User: This antibody Fv covers a glutamate-rich surface where a helix runs into a loop, on a PqqD family protein from unclassified Candidatus Rokubacteria.

Target: MILSKSPATAWRVIEGEAVILSLDTKVFRGLNAVGSRVWELIDGRRSVDEIVTEIVGEFEVAPEVATRDVGTFVAELLEKRLVTAAPP

Starting design: VH: QVQLVQSGAEVKKPGSSVKVSCKASGYTFTRFAISWVRQAPGQGLEYLGIIYPKNGDTNYNEKFKGRVTITADKSTSTAYMELSSLRSEDTAVYYCARNAPSAYGGTSGIKVWGQGTMVTVSS VL: DVVMTQSPLSLPVTLGQPASISCRSSQSLLDSDGDNLLYWFQQRPGQSPRRLIWRASNRDSGVPDRFSGSGSGTDFTLKISRVEAEDVGVYYCMQNRQSPPTFGQGTKLEIK

In silico complex, binder last:
Amino acid sequence: MILSKSPATAWRVIEGEAVILSLDTKVFRGLNAVGSRVWELIDGRRSVDEIVTEIVGEFEVAPEVATRDVGTFVAELLEKRLVTAAPP
Amino acid sequence: QVQLVQSGAEVKKPGSSVKVSCKASGYTFTRFAISWVRQAPGQGLEYLGIIYPKNGDTNYNEKFKGRVTITADKSTSTAYMELSSLRSEDTAVYYCARNAPSAYGGTSGIKVWGQGTMVTVSS
Amino acid sequence: DVVMTQSPLSLPVTLGQPASISCRSSQSLLDSDGDNLLYWFQQRPGQSPRRLIWRASNRDSGVPDRFSGSGSGTDFTLKISRVEAEDVGVYYCMQNRQSPPTFGQGTKLEIK
Repeated sequence: MILSKSPATAWRVIEGEAVILSLDTKVFRGLNAVGSRVWELIDGRRSVDEIVTEIVGEFEVAPEVATRDVGTFVAELLEKRLVTAAPP
Repeated sequence: QVQLVQSGAEVKKPGSSVKVSCKASGYTFTRFAISWVRQAPGQGLEYLGIIYPKNGDTNYNEKFKGRVTITADKSTSTAYMELSSLRSEDTAVYYCARNAPSAYGGTSGIKVWGQGTMVTVSS
Repeated sequence: DVVMTQSPLSLPVTLGQPASISCRSSQSLLDSDGDNLLYWFQQRPGQSPRRLIWRASNRDSGVPDRFSGSGSGTDFTLKISRVEAEDVGVYYCMQNRQSPPTFGQGTKLEIK
């Protein structure tokens, strides 16, 4: 499954940290450094597993921790319709 | 692909200064610290200092404080290290290196290294 | 400064045999989260250093599984389970628990 940002979001990166607004719910949220990087990597060209690989390569984090935490975060983004998933 | 590409080799006279550049690509320059480390011929590694490009904060090894200056240019994604009052014992390969931050805060270590810049100090 | 002491400084090894490198610090490298801020680097002849191990025991991606790190506090070990020809080079430990980060003297691994 390949991840894309939902067209129903507005977002801006402020000093390397992303802020996301859902246009449907009018709720915004700020992302920490790892979450902001995950958001950047959601560009219509990567699966969750590929995003995890990038995070493990850039941050000091164990692969199993990154898999769990990135997976949980992406699942939340999908549930809140901030991100969409499509077959490759 | 994360890359750090350094300026070319330099030959300097004692008492002069050298400024080595380190061009970063393949990542957001302001997210990661850049460290500088040197290696004298046939010797081990010695830490010089670090810069945080987001705000320009630096921390220097006290051994070199007063002689080393580390800067960053966000518009060109380039870090610089300048060493003044050069002596023959400053002959070394100088490396820039990008730190890998901890995912959950805390101290980060050096991970990605530039190719090195040979600086030779001789009369 | 934290002094990092490596042993041995020269390590001739027969191909296919194990190798073990010791690194000892003058102060504990444990942080408040229980992480040992100890790193291992490999420098092949003529190349820049390459990180092998972060926080004492975590292998970077792309590092062969024959490399492993262990230890805690002040005593750390890098092991190579079966030495291959491409493992020739100098190995350094580095601490980043206290400023400035400091390196061990290096251990030169060579094939005998």

How should I read the comparisons?

Model: Structures and binding outcomes alike are computed rather than measured, so each is a prediction. Every trial edits the baseline, the best design so far. Binder residues are marked HC (heavy chain) or LC (light chain) and numbered sequentially along each chain; unmarked residues are the target's.

User: How does HC A100→K + LC W54→Y compare with the baseline in affinity?

Model: HC A100, in CDR-H3, grazes E58 and E60, while framework residue LC W54 rests against E60 and V61. The variant is predicted to fall short. It has no reliable pose, so contacts cannot explain why.

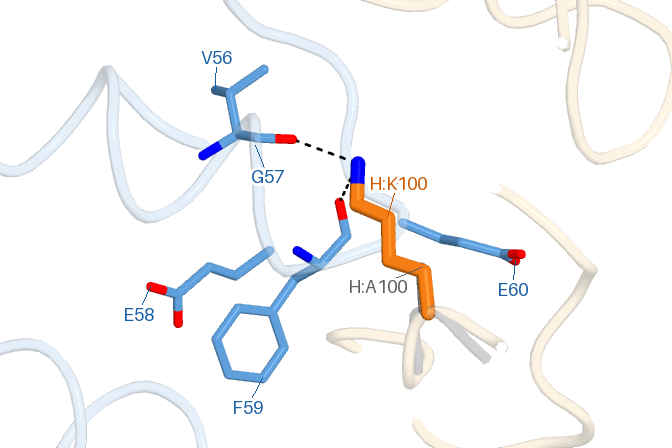
HC A100→K near target E58 and E60, with the old side chain gray, the new one orange and target residues blue. Throughout, dashed lines are the polar contacts of just the one model drawn; the discussion ignores those that don't recur across predictions.

User: Would HC Y104→N + LC W54→Y disrupt binding?

Model: HC Y104, in CDR-H3, lies against V65 and hydrogen-bonds to D69; LC W54 covers E60 and V61. Yes, predicted binding is weaker. The placement is uncertain, and neither edit can be blamed alone.

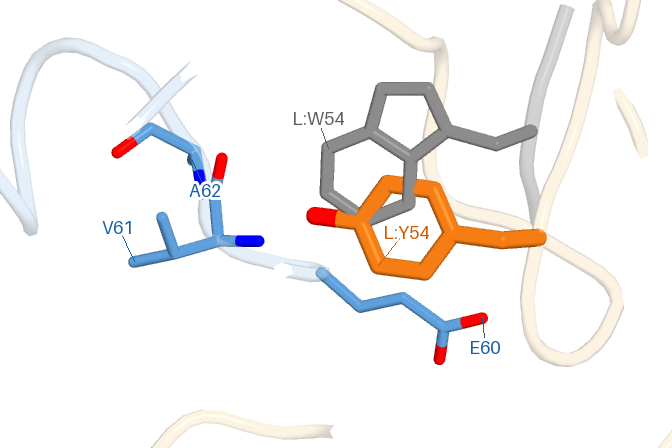
LC W54→Y beside target E60, V61 and A62.

User: Assess whether HC F32→K + HC R98→H damages binding.

Model: HC F32 in CDR-H1 and HC R98 in CDR-H3 both brush E58. Predicted binding is about the same, so the baseline stays. The lysine still only brushes E58, and the histidine makes no lasting contact. HC T30 gains a hydrogen bond to the E15 backbone, perhaps offsetting the loss of HC K54's packing against E15 and HC A103's backbone bond to E60.

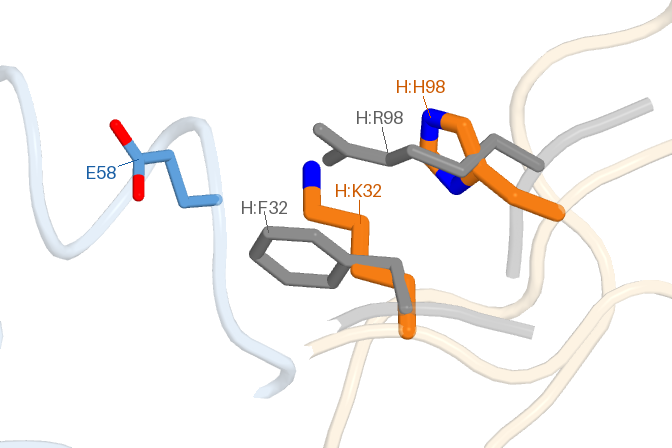
HC F32→K + HC R98→H around target E58.

User: How does HC R98→K + HC P101→F compare?

Model: HC R98 skims E58, while HC P101, in CDR-H3, sits against F59 and shares a backbone hydrogen bond with E60. Predicted affinity falls below the baseline's, with no dependable structure to show the cause.

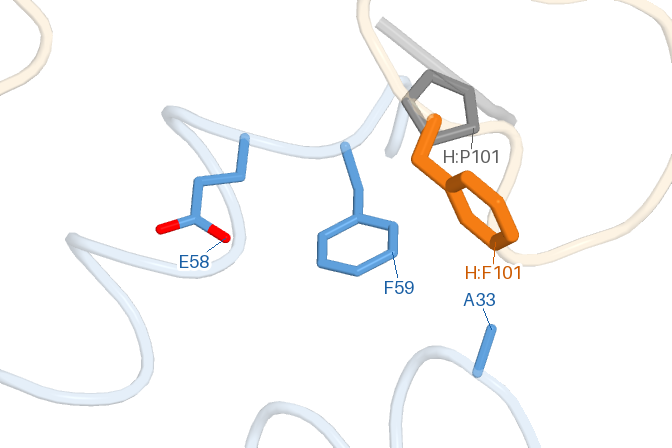
HC P101→F near target A33, E58 and F59.

User: Would LC W54→V + LC R55→S disrupt binding?

Model: LC W54 covers E60 and V61, and LC R55, in CDR-L2, forms a salt bridge with E60. Yes, binding is expected to weaken. The new contacts are unresolved, but removing both a broad ring and a positive charge plausibly leaves E60 less well held.

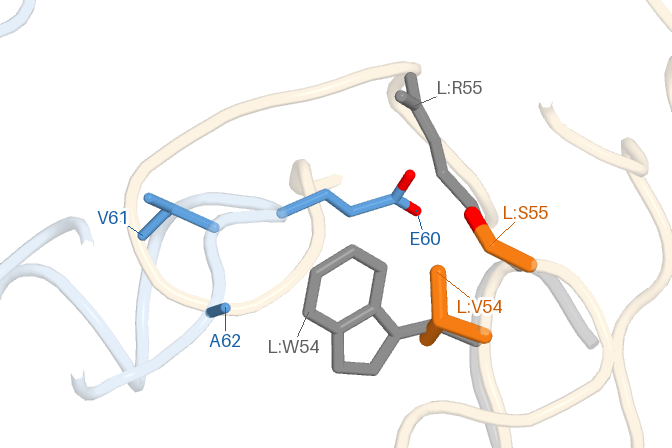
LC W54→V + LC R55→S laid onto the baseline's pose, beside target E60, V61 and A62.

User: Assess whether HC P101→F + HC G109→K damages binding.

Model: HC P101 contacts F59 and the E60 backbone; HC G109, also in CDR-H3, bonds to E60 through its own backbone. Modelled binding suffers, and no clear pose emerges. Both replacements add bulk, so crowding is one possibility.

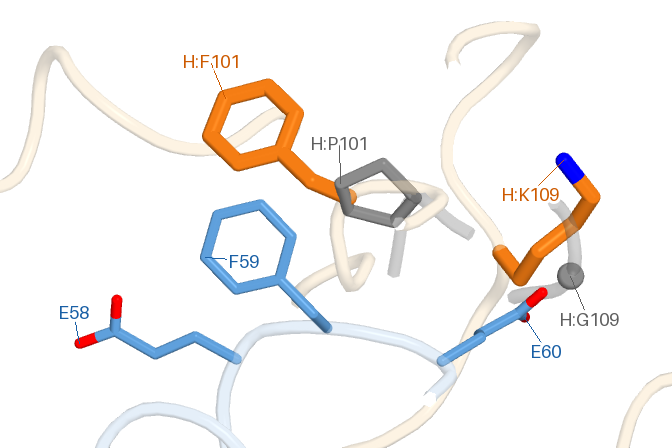
HC P101→F + HC G109→K with target E58, F59 and E60.

User: Where does HC A103→K + LC W54→Y stand against the baseline?

Model: HC A103, in CDR-H3, nestles against F59 and V61 and bonds to the E60 backbone. LC W54 also touches E60 and V61. The pair is predicted to bind less well. Lysine may suit that hydrophobic patch poorly, though the structure is too uncertain to tell.

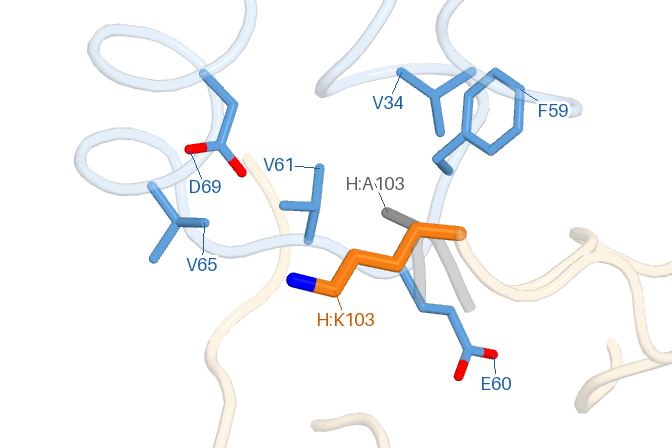
HC A103→K among target F59, E60 and V61.

User: Would HC A100→R + HC S108→Y disrupt binding?

Model: Both small CDR-H3 residues lightly touch E60, and HC A100 also reaches E58. Yes, computed binding declines. There may be too little room for large side chains, but no trustworthy pose confirms that.

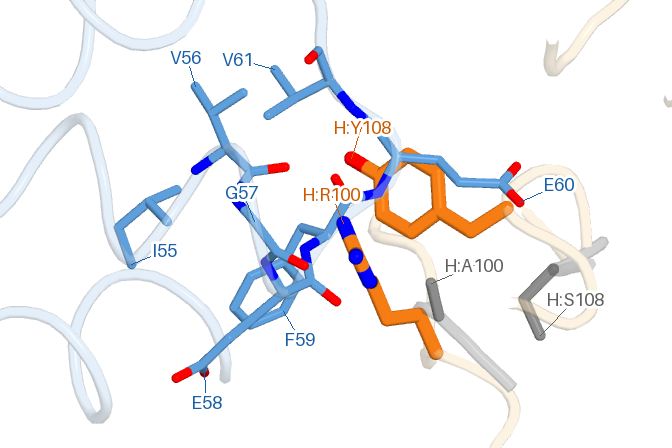
HC A100→R + HC S108→Y laid onto the baseline's pose, along target I55 through V61.

User: Assess whether HC Y104→F + LC Y39→H damages binding.

Model: HC Y104 contacts V65 and hydrogen-bonds to D69. LC Y39, in CDR-L1, presses against E60 and hydrogen-bonds to it. Predicted binding suffers, and the new contacts are unclear. Both edits remove a hydroxyl, but their effects cannot be separated.

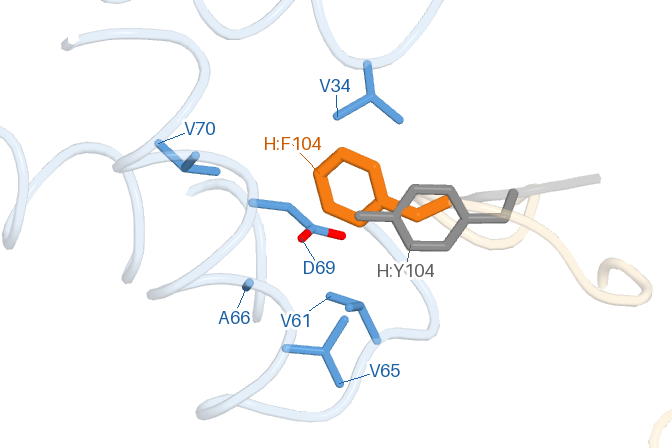
HC Y104→F near target V65 and D69.

User: How does HC P101→L + HC Y104→N compare in affinity?

Model: The proline meets F59 and the E60 backbone; the tyrosine meets V65 and D69. This variant is predicted to outperform the baseline by a wide margin, and both edits carry forward.

HC L101 packs against E58 and F59 and makes backbone hydrogen bonds with E58 and E60, while HC N104 has no steady contact. HC A100 settles against E60, although HC R31 leaves G16 and HC A103 loses its bond to E60. Unlike proline, leucine has a backbone NH to donate, which may help the loops pair. That cannot be the whole explanation, since phenylalanine has one too and its variants fare worse. Side-chain shape or the accompanying edits probably also matter.

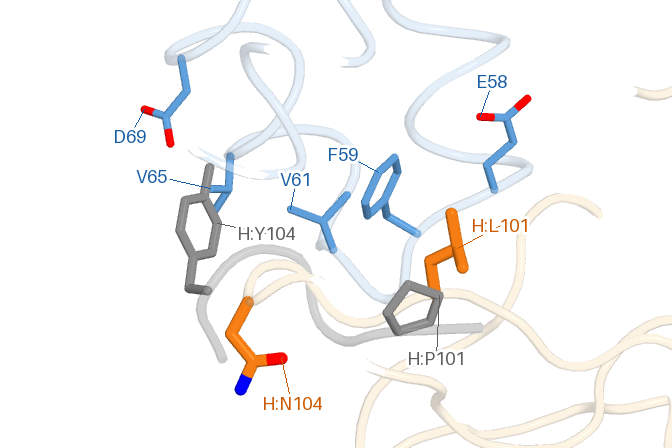
HC P101→L + HC Y104→N with target E58, F59, V65 and D69.

User: Would HC F32→R disrupt binding?

Model: In this baseline, HC F32 lies against E58. Yes, predicted binding drops sharply. The arginine forms a salt bridge with E58, while HC R31 shifts its packing from R37 to G16. The charge pair apparently cannot replace the ring's packing, perhaps because stripping water from charged groups is costly.

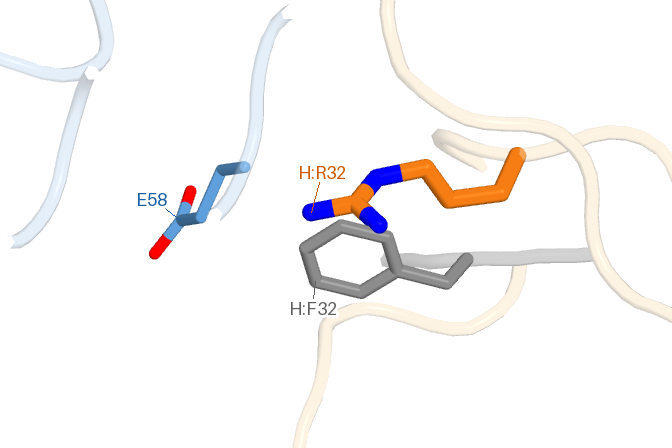
HC F32→R beside target E58.

User: Assess whether HC F32→N damages binding.

Model: This replaces the same ring against E58. Modelled binding suffers. Asparagine hardly reaches E58, although HC R31 gains a salt bridge to it and HC R98 bonds to the G57 backbone. Again, added polar contacts seem a poor substitute for aromatic packing.

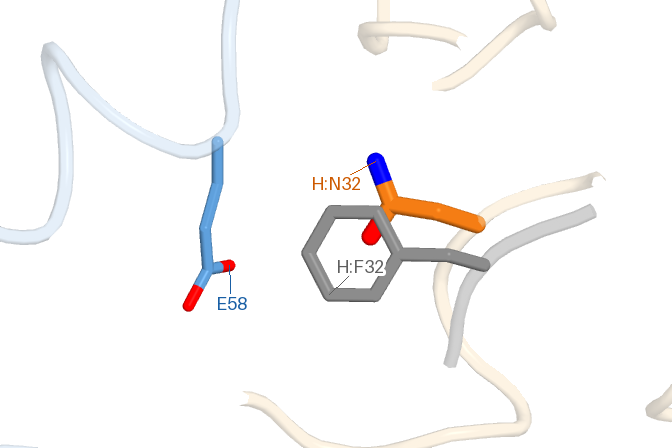
HC F32→N beside target E58.

User: How does LC W54→Y alone compare with the baseline?

Model: The tryptophan now spans E60, V61 and A62. The variant has better predicted affinity and becomes the baseline. Tyrosine stays against E60 and hydrogen-bonds to the V61 backbone. HC R98 gains a bond to the G57 backbone, while HC L101 loses its packing against E58. Keeping a ring while adding a hydrogen bond may explain the gain. The earlier losses with this edit involve other edits and a different CDR-H3.

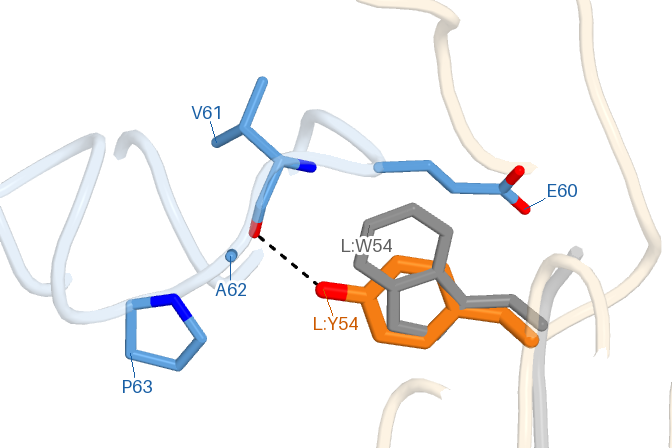
LC W54→Y alongside target E60 through P63.

User: Would HC L101→K disrupt binding?

Model: HC L101 touches F59 and pairs with the backbones of E58 and E60. Yes, binding is predicted to weaken greatly. Lysine keeps those contacts, but HC S108's packing and HC G109's hydrogen bond with E60 disappear, as does HC K111's bond to the V56 backbone. A charge beside hydrophobic F59 may unsettle the rest of the loop.

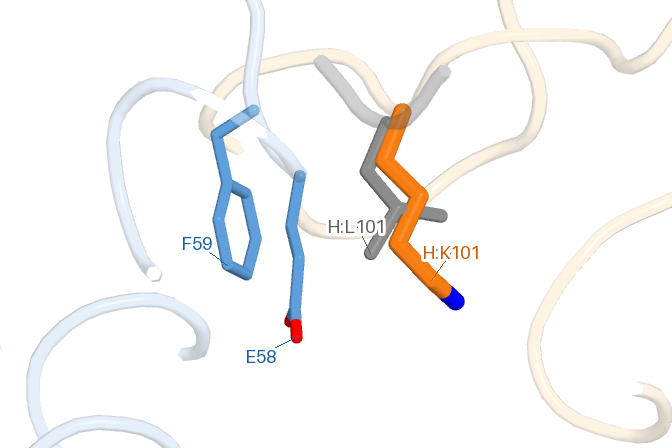
HC L101→K next to target E58 and F59.

User: Assess whether HC F32→R + HC L101→R damages binding.

Model: HC F32 rests on E58, and HC L101 rests on F59 between its backbone bonds. Predicted binding suffers severely. No reliable pose results, but the loss agrees with the separate trials placing a positive charge at each position.

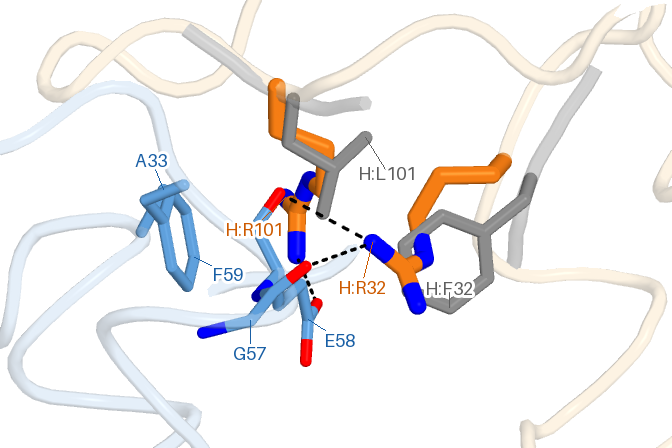
HC F32→R + HC L101→R near target G57, E58 and F59.

User: How does HC S108→G + LC Y54→W compare?

Model: HC S108 touches and hydrogen-bonds to E60; LC Y54 touches E60 and bonds to the V61 backbone. The pair is predicted to outperform the baseline, and both edits carry forward.

Glycine only grazes E60, and tryptophan again spans E60, V61 and A62. HC R98 and HC K111 lose their bonds to the G57 and V56 backbones respectively, and LC R51 loses its packing against E60. Because restoring tryptophan alone would return to a lower-ranked design, the glycine probably supplies the gain. The contacts do not explain it, though extra backbone freedom might.

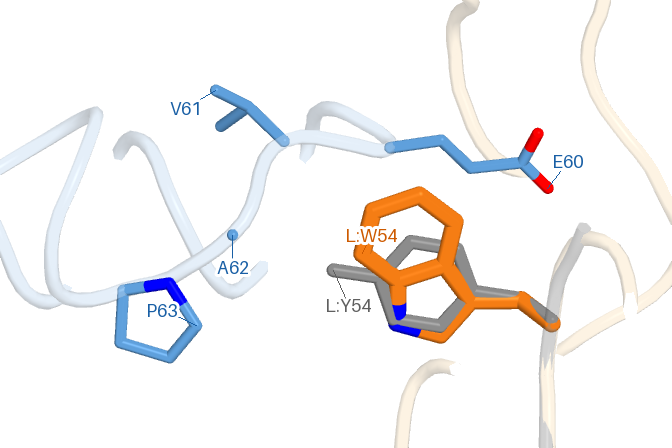
LC Y54→W alongside target E60 through P63.

User: Would LC W54→R disrupt binding?

Model: The tryptophan lies across E60, V61 and A62. Yes, predicted binding is far weaker. Arginine touches E60 and bonds to the backbones of V56 and V61, and LC R55 gains packing against E60. The packing against V61 and A62 is gone, however, which suggests that hydrogen bonds cannot make up for a missing aromatic ring here.

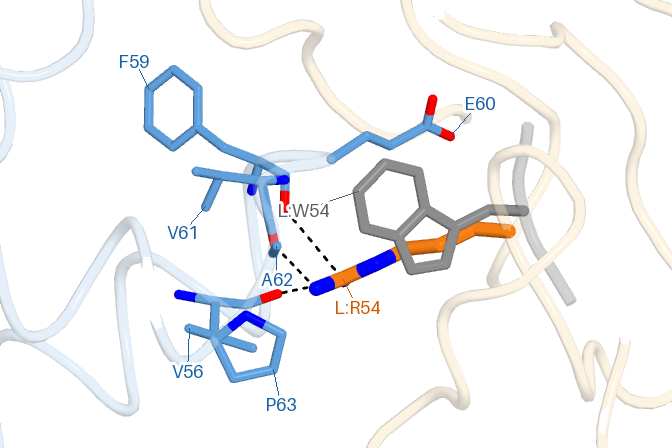
LC W54→R among target V56, E60, V61 and A62.

User: Which design is best overall, and what does this target want from a binder?

Model: The best carries HC P101→L + HC Y104→N + HC S108→G. It is predicted to bind far better than the start, with moderate confidence in the modelled interface.

Final design: VH: QVQLVQSGAEVKKPGSSVKVSCKASGYTFTRFAISWVRQAPGQGLEYLGIIYPKNGDTNYNEKFKGRVTITADKSTSTAYMELSSLRSEDTAVYYCARNALSANGGTGGIKVWGQGTMVTVSS VL: DVVMTQSPLSLPVTLGQPASISCRSSQSLLDSDGDNLLYWFQQRPGQSPRRLIWRASNRDSGVPDRFSGSGSGTDFTLKISRVEAEDVGVYYCMQNRQSPPTFGQGTKLEIK

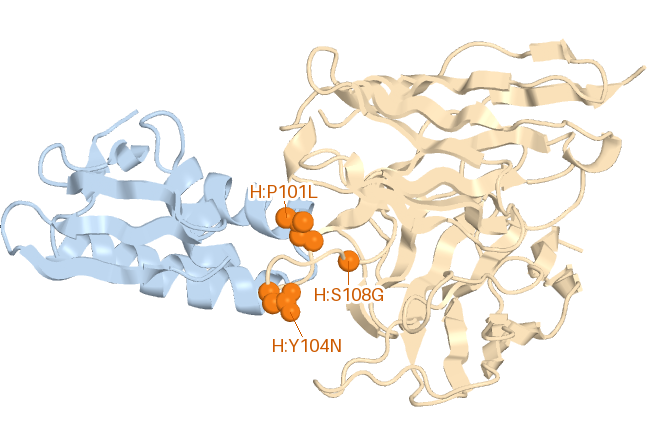
The whole final complex, with the target pale blue, the binder pale orange and side chains that differ from the start as orange spheres.

The predictions favor a binder built around the target's E58 to A62 stretch, with E60 at its center. LC R51 and LC R55 form salt bridges with that glutamate, LC Y39 and the HC G109 backbone hydrogen-bond to it, and HC A100 packs against it. At the edges, HC K111 bonds to the G57 backbone, and HC R31 pairs with E40 despite lying close to positively charged R37. No trial isolates these positions, so their roles rest mainly on the structures.

Around that center, the predictions favor leucine at HC 101, touching F59 and pairing with the target's backbone, and phenylalanine at HC 32 against E58. They also favor an aromatic ring, tryptophan or tyrosine, at LC 54 and glycine at HC 108. Contact from HC 104 to V65 and D69 appears dispensable.

The main thing to avoid is adding positive charge simply because the surface is acidic. Once HC 32, HC 101 and LC 54 are well packed, a basic replacement at any of them sharply lowers predicted binding, even when it forms a new salt bridge or hydrogen bond.